Client: The site on this bacterial ADP-ribose pyrophosphatase mixes acidic and basic side chains with tyrosines and exposed loop backbone. How does a binder compete with water for such a polar surface?

The target is: MEGFKLNSITKIKDGKYLKNYELNYTNKVGEPKIYEMVSYRNISEPSDIGSRVGGAVVVALNGDRILLLHEFRMAVNSFVYNMVAGFKEPGETMEDCVRRELYEESGLKLVRIREILRPAFAAVALSDVSNQLVIADVEGEISDHTENDELIRAAFFSKEEVRKLIEEEPFTSRAQFVAYAFCHGFFDDKE

My starting design, a two-helix minibinder of 64 residues, is: MTPDEAYDRYEAEVKRLSKKYREDVDALAESGNGSREAYDEIFERNIKARKKARREYREFMRRH

Consultant: We can judge each variant against the baseline, meaning the best design so far. All the structures and outcomes here are computed predictions, not measurements.

Client: Binder P3, early in helix 1, has no steady target contact. Should I expect P3H to boost binding?

Consultant: Yes, a boost is predicted, and P3H enters the baseline. Histidine rests against target K16, and binder M61 gains contact with target Y17. Together they probably secure this end of the interface.

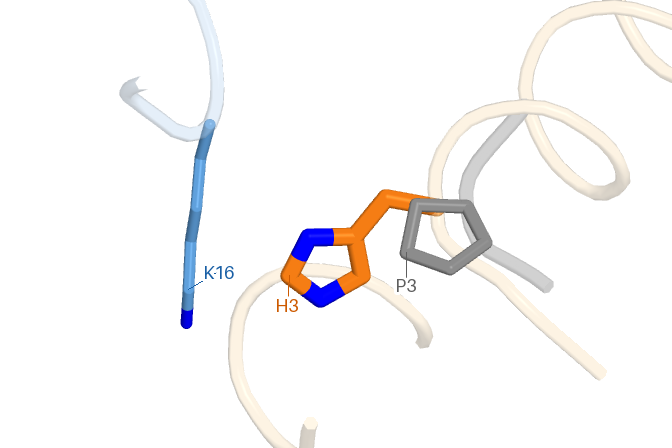
P3H beside target K16, with the old side chain gray, the new one orange and the target's residues blue. Only one of the repeated predictions is pictured each time, with dashes for its possible hydrogen bonds; the text goes by what most predictions agree on, which may be fewer bonds.

Client: Binder R54, in helix 2, forms salt bridges with target E89 and E104, near target R100. Can I order R54N without worrying about losing binding?

Consultant: No, predicted binding drops sharply. The variant has no reliable bound arrangement. Short, neutral asparagine presumably cannot span the two glutamates.

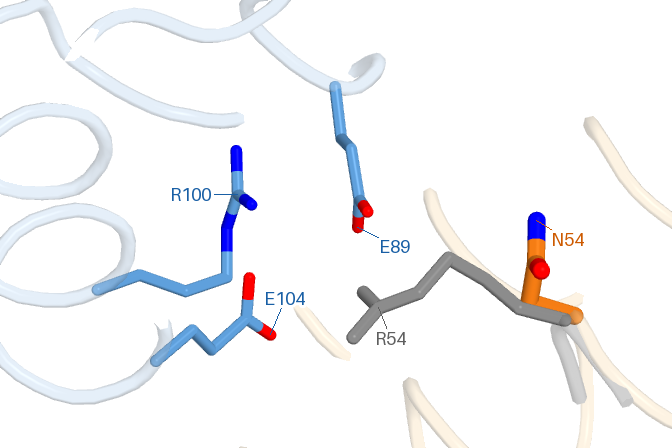
R54N with target E89, R100 and E104.

Client: Binder D4, in helix 1, only grazes target N42. Is D4S tolerated without loss of affinity?

Consultant: Yes, with predicted affinity about unchanged. Serine makes no steady contact, but there seems little to lose. The baseline keeps D4.

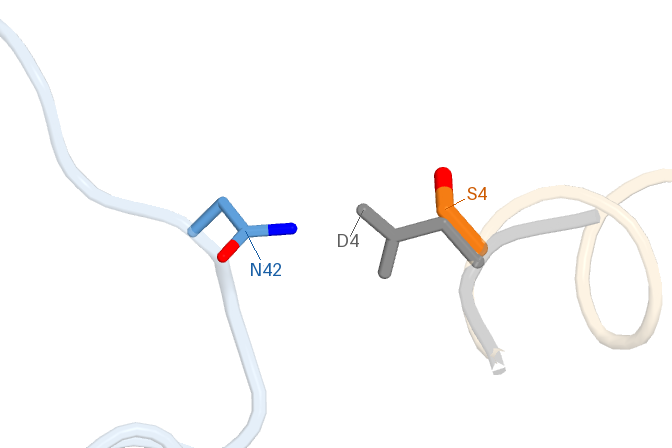
D4S near target N42.

Client: Binder K15, in helix 1, lies against target P90. Should I expect K15D to boost binding?

Consultant: No, expect no real change, so the baseline stands. Aspartate still touches target P90 and adds a hydrogen bond to the backbone of target G91. That bond may merely replace one to water, and charge seems unimportant here.

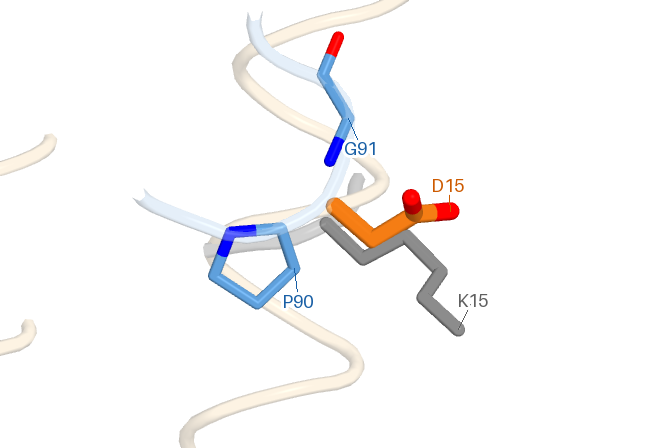
K15D with target P90 and G91.

Client: Binder M61, late in helix 2, touches target K16 and Y17, and its backbone hydrogen-bonds to that lysine. Can I order M61R without risking binding?

Consultant: No, binding is expected to drop. Arginine still touches target K16 but loses the hydrogen bond and the tyrosine contact, and binder H3 lets go of the lysine. A positive tip probably suits this spot less than methionine's nonpolar one.

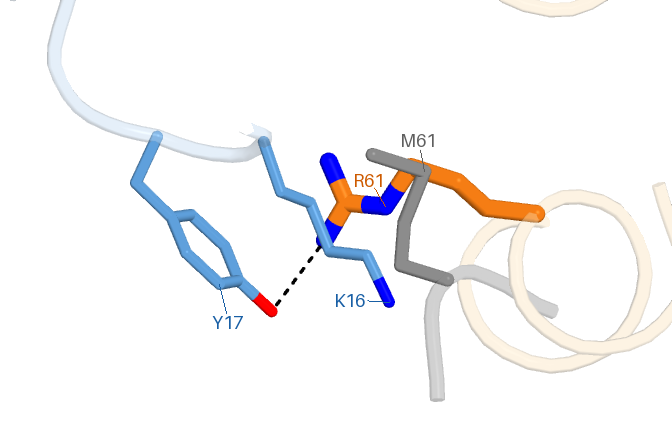
M61R with target K16 and Y17.

Client: Binder Y7, in helix 1, has no consistent partner on the target. Is Y7K tolerated without loss of affinity?

Consultant: Yes, and predicted affinity even improves, so Y7K joins the baseline. Lysine hydrogen-bonds to the backbone of target Y40, its flexible chain apparently reaching a carbonyl that the rigid ring misses. Binder K51 does lose contact with target E104.

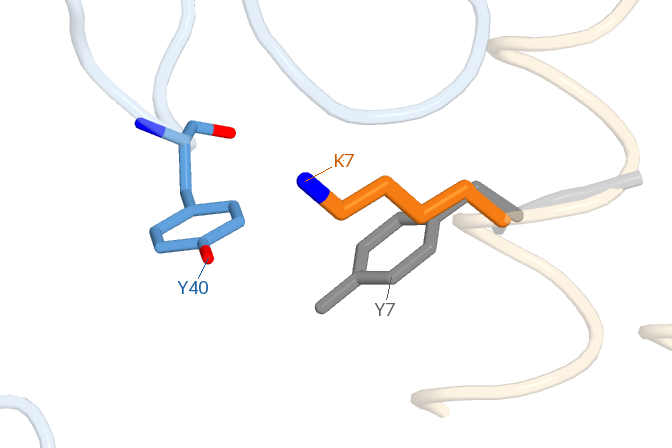
Y7K beside target Y40.

Client: Near the binder's C-terminus, R58 brushes target Y17, H64 brushes target K16, and M61 contacts both. Should I expect R58P, M61L and H64L together to boost binding?

Consultant: No, expect a decline. Binder P58 has no steady contact, L61 makes a backbone hydrogen bond to target Y17, and L64 lands on a different patch, including target A85, G86 and F87. This suggests a shifted pose, perhaps because proline disrupts the helix, though the mutations cannot be separated.

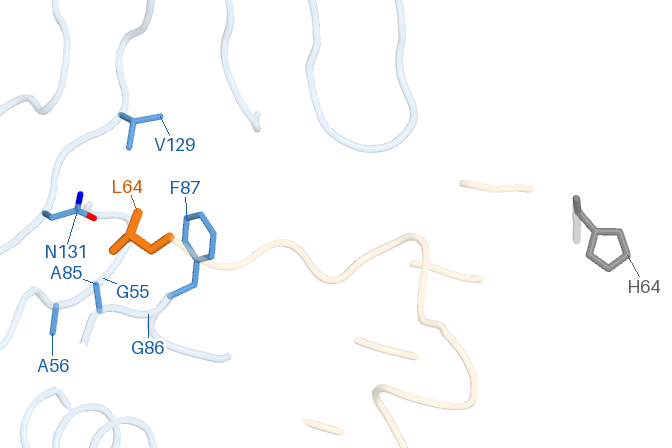
H64L near target G55, A85, G86, F87 and N131, with the old binder laid onto the new pose.

Client: In helix 2, binder D40 pairs with target K109, F43 lies against target R99, R100 and Y103, and R58 skims target Y17. Can I order D40S, F43V and R58I together without losing binding?

Consultant: No, predicted binding falls steeply. No trustworthy pose emerges. Removing a salt bridge and a broad aromatic contact at once is a plausible cause.

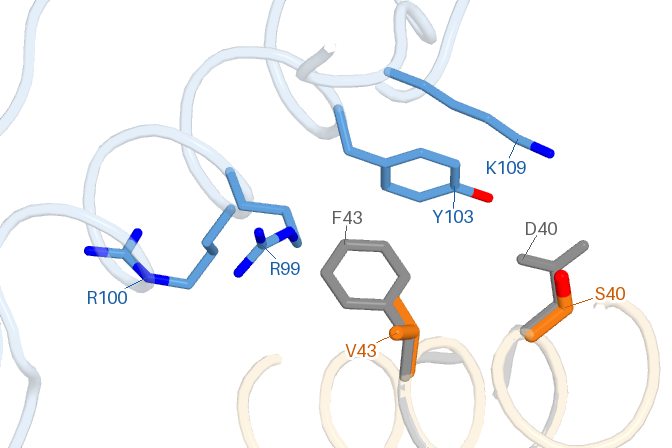
F43V and D40S laid onto the earlier pose, with target R99, R100, Y103 and K109.

Client: Binder V14 touches target E89 and P90, and binder K15 touches that proline too. In helix 2, binder K51 bonds to the backbone of target H145 and pairs with target E147. Are V14L, K15L and K51R tolerated without loss of affinity?

Consultant: Yes, and computed affinity even rises, so all three are carried forward. The leucines keep the same partners, while arginine keeps both polar interactions and also leans on target E147. Better nonpolar cover for the proline and arginine's broader tip could each contribute.

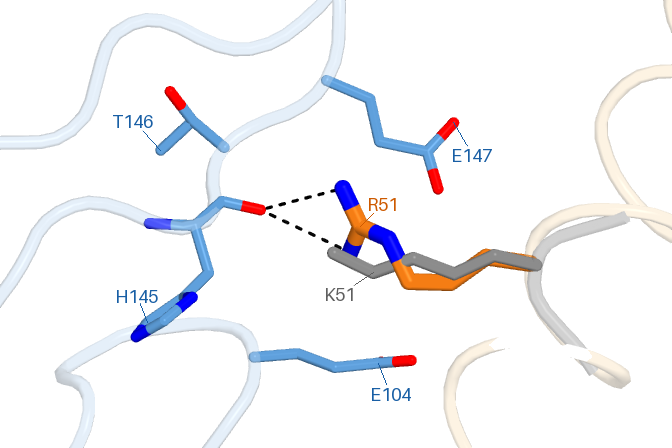
K51R with target E104, H145, T146 and E147.

Client: In helix 2, binder R50 forms salt bridges with target E89 and E92, Y57 rests on target Y17, and M61 touches target K16 and Y17. Should I expect R50Y, Y57I and M61Y to boost binding?

Consultant: No, expect a large decline. Binder Y50 touches target E89 and R100 without any salt bridge, and I57 loses contact, although Y61 keeps methionine's partners. Binder K7 also loses its hydrogen bond. The missing charge pairs probably explain part of this.

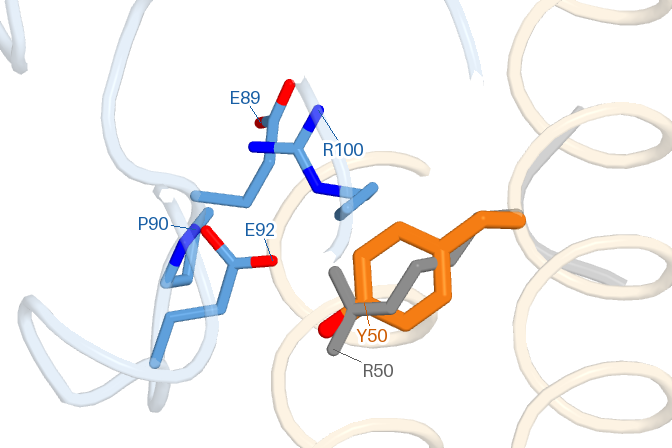
R50Y with target E89, P90, E92 and R100.

Client: Can I order R50N alone, replacing that same partner of target E89 and E92, without worrying about binding?

Consultant: No, modelled binding drops. Asparagine hydrogen-bonds to target E89, but both salt bridges vanish. These glutamates appear to want a positive partner, even with target R100 nearby.

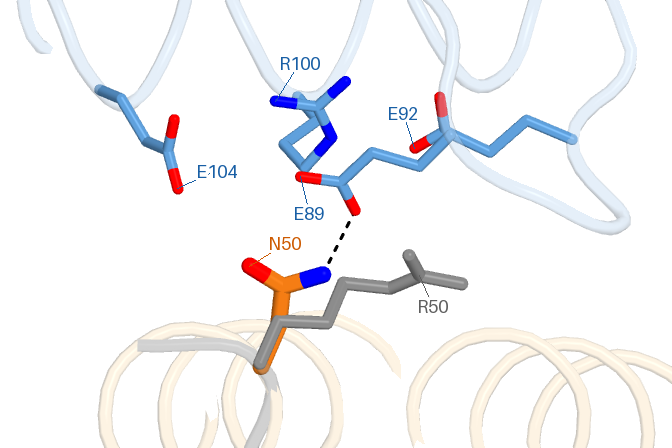
R50N with target E89, E92, R100 and E104.

Client: Binder L15 covers target P90, R50 bridges those glutamates, and M61 sits against target K16 and Y17. Are L15F, R50V and M61Q tolerated without loss of affinity?

Consultant: No, much of the predicted affinity is lost. Phenylalanine touches target P90 and G91, valine scarcely reaches target R100, and glutamine trades side-chain packing for a hydrogen bond to target Y17. Binder H3 and K7 lose their contacts too. These losses probably compound that of the salt bridges.

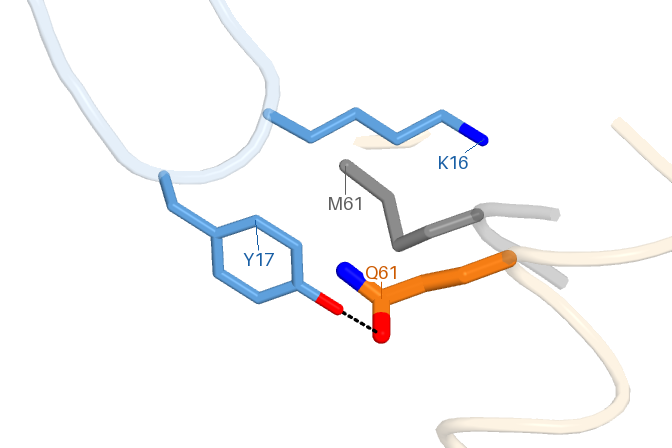
M61Q with target K16 and Y17.

Client: Binder H3 rests on target K16, which binder H64 just brushes, and F43 meets target R99, R100 and Y103. Should I expect H3K, F43I and H64Q to boost binding?

Consultant: No, expect it to weaken. Lysine gains a salt bridge to target D14 and hydrogen bonds to the backbone of target D14 and G15, but sits near positive target K19. Isoleucine retains only target R99, and glutamine changes little. Lost aromatic packing may outweigh the new bonds.

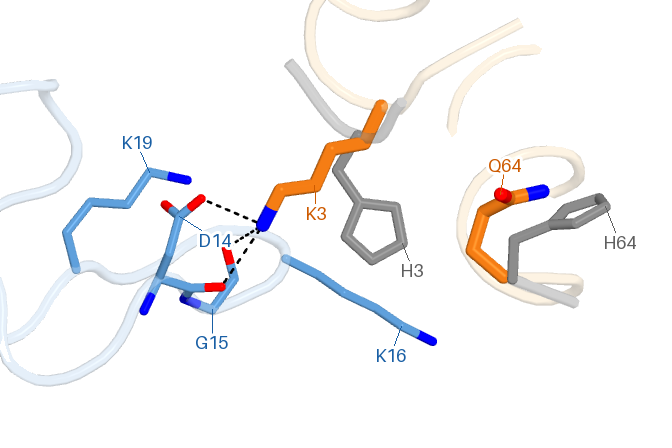
H3K and H64Q with target D14, G15, K16 and K19.

Client: Binder K52 and R63, in helix 2, have no steady target contacts, while Y57 lies on target Y17. Can I order K52R, Y57F and R63S without losing binding?

Consultant: Yes, predicted binding holds about steady, and the baseline stays. Binder R52 and S63 remain uninvolved, and F57 only grazes target Y17. That suggests the hydroxyl of binder Y57 is dispensable.

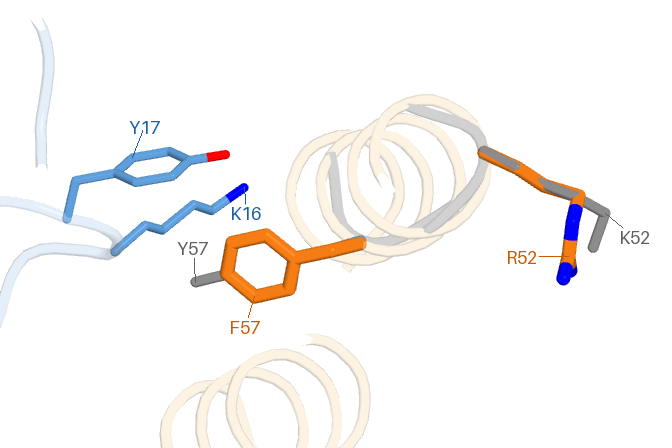
Y57F and K52R with target K16 and Y17.

Client: Binder R22, in helix 1, forms a salt bridge with target D96, while binder R62 and H64 hardly reach target K16. Are R22N, R62A and H64D tolerated without loss of affinity?

Consultant: No, a loss is predicted. Binder N22 and D64 have no steady contacts, and A62 remains marginal. The broken salt bridge is the likeliest cause, though the binder also becomes more negative.

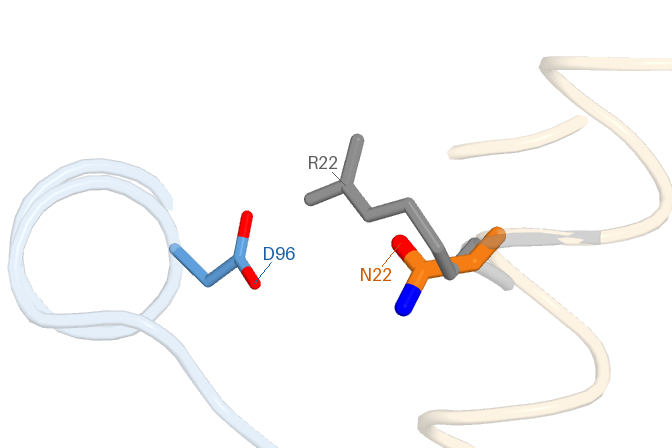
R22N near target D96.

Client: Binder S18, in helix 1, hydrogen-bonds to the backbone of target P90 and touches target G91. Binder F43 covers target R99, R100 and Y103, and M61 meets target K16 and Y17. Should I expect S18I, F43Y and M61V to boost binding?

Consultant: No, expect a steep decline. Isoleucine touches target G91 and E92 but cannot make serine's hydrogen bond. Tyrosine bonds to the backbone of target R99 and R100 yet packs against only the former. Valine keeps methionine's partners, while binder K7 and Y57 lose theirs. The changes may jointly unseat the helices.

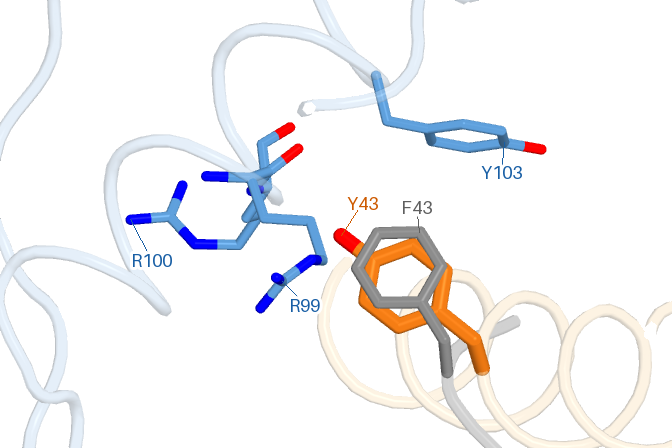
F43Y with target R99, R100 and Y103.

Client: Given binder R22's pairing with target D96, can I order R22L alone without worrying about binding?

Consultant: No, binding is predicted to fall. Leucine finds no steady partner, which supports the idea that the salt bridge matters.

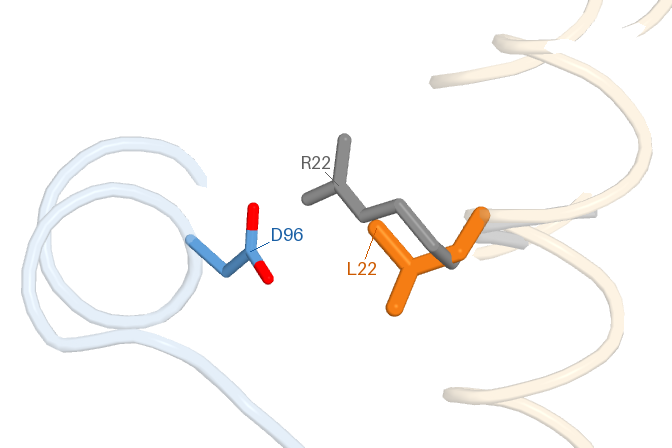
R22L near target D96.

Client: Binder S18 sits against target G91 and bonds to the backbone of target P90. Is S18K tolerated without loss of affinity?

Consultant: No, the computed loss is large. Lysine still touches target G91 and gains a salt bridge to target D96, but the backbone bond disappears. Binder F43 also stops packing against target R100, and binder R50 against target E92. A long side chain probably crowds this close approach to the loop.

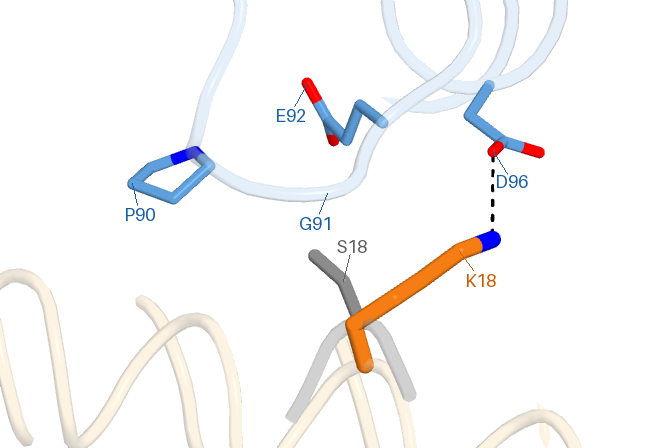
S18K with target P90, G91, E92 and D96.

Client: Which design comes out best overall?

Consultant: The one carrying P3H, Y7K, V14L, K15L and K51R. It is predicted to bind far better than the start, with a confidently modelled interface.

Its sequence is: MTHDEAKDRYEAELLRLSKKYREDVDALAESGNGSREAYDEIFERNIKARRKARREYREFMRRH

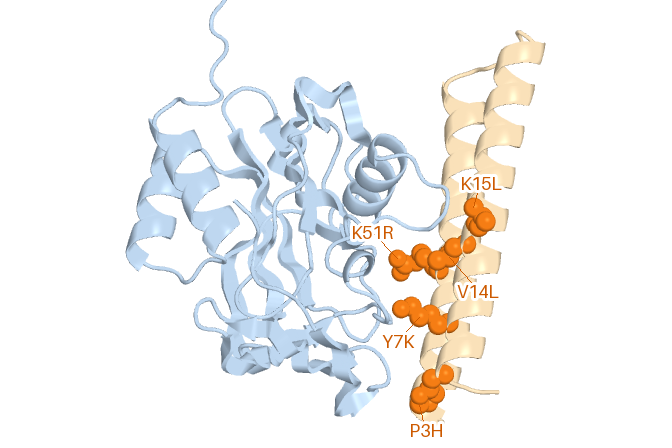
The final complex, with the target pale blue, the binder pale orange and side chains that differ from the start as orange spheres.

Client: So what does this target want from a binder?

Consultant: The predictions favor long positive side chains facing its acids: binder R22 for target D96, binder R50 for target E89 and E92, and binder R54 for target E89, E104 and E147. They also favor a small hydrogen-bond donor, serine, at binder position 18. At one end of the interface, they prefer binder H3 and M61 against target K16, and binder K7 reaching the backbone of target Y40.

With less certainty, because these mutations come in groups, they favor binder L14 and L15 over target P90, binder R51 at target E147, and binder F43 across target R99, R100 and Y103. The same caution applies to keeping binder D40 opposite target K109 and an aromatic ring at binder position 57.

They argue against neutral replacements for binder R22, R50 or R54, bulk at position 18, arginine at position 61 and possibly proline in helix 2. An added polar bond is not enough to improve predicted binding here, especially when it costs existing packing.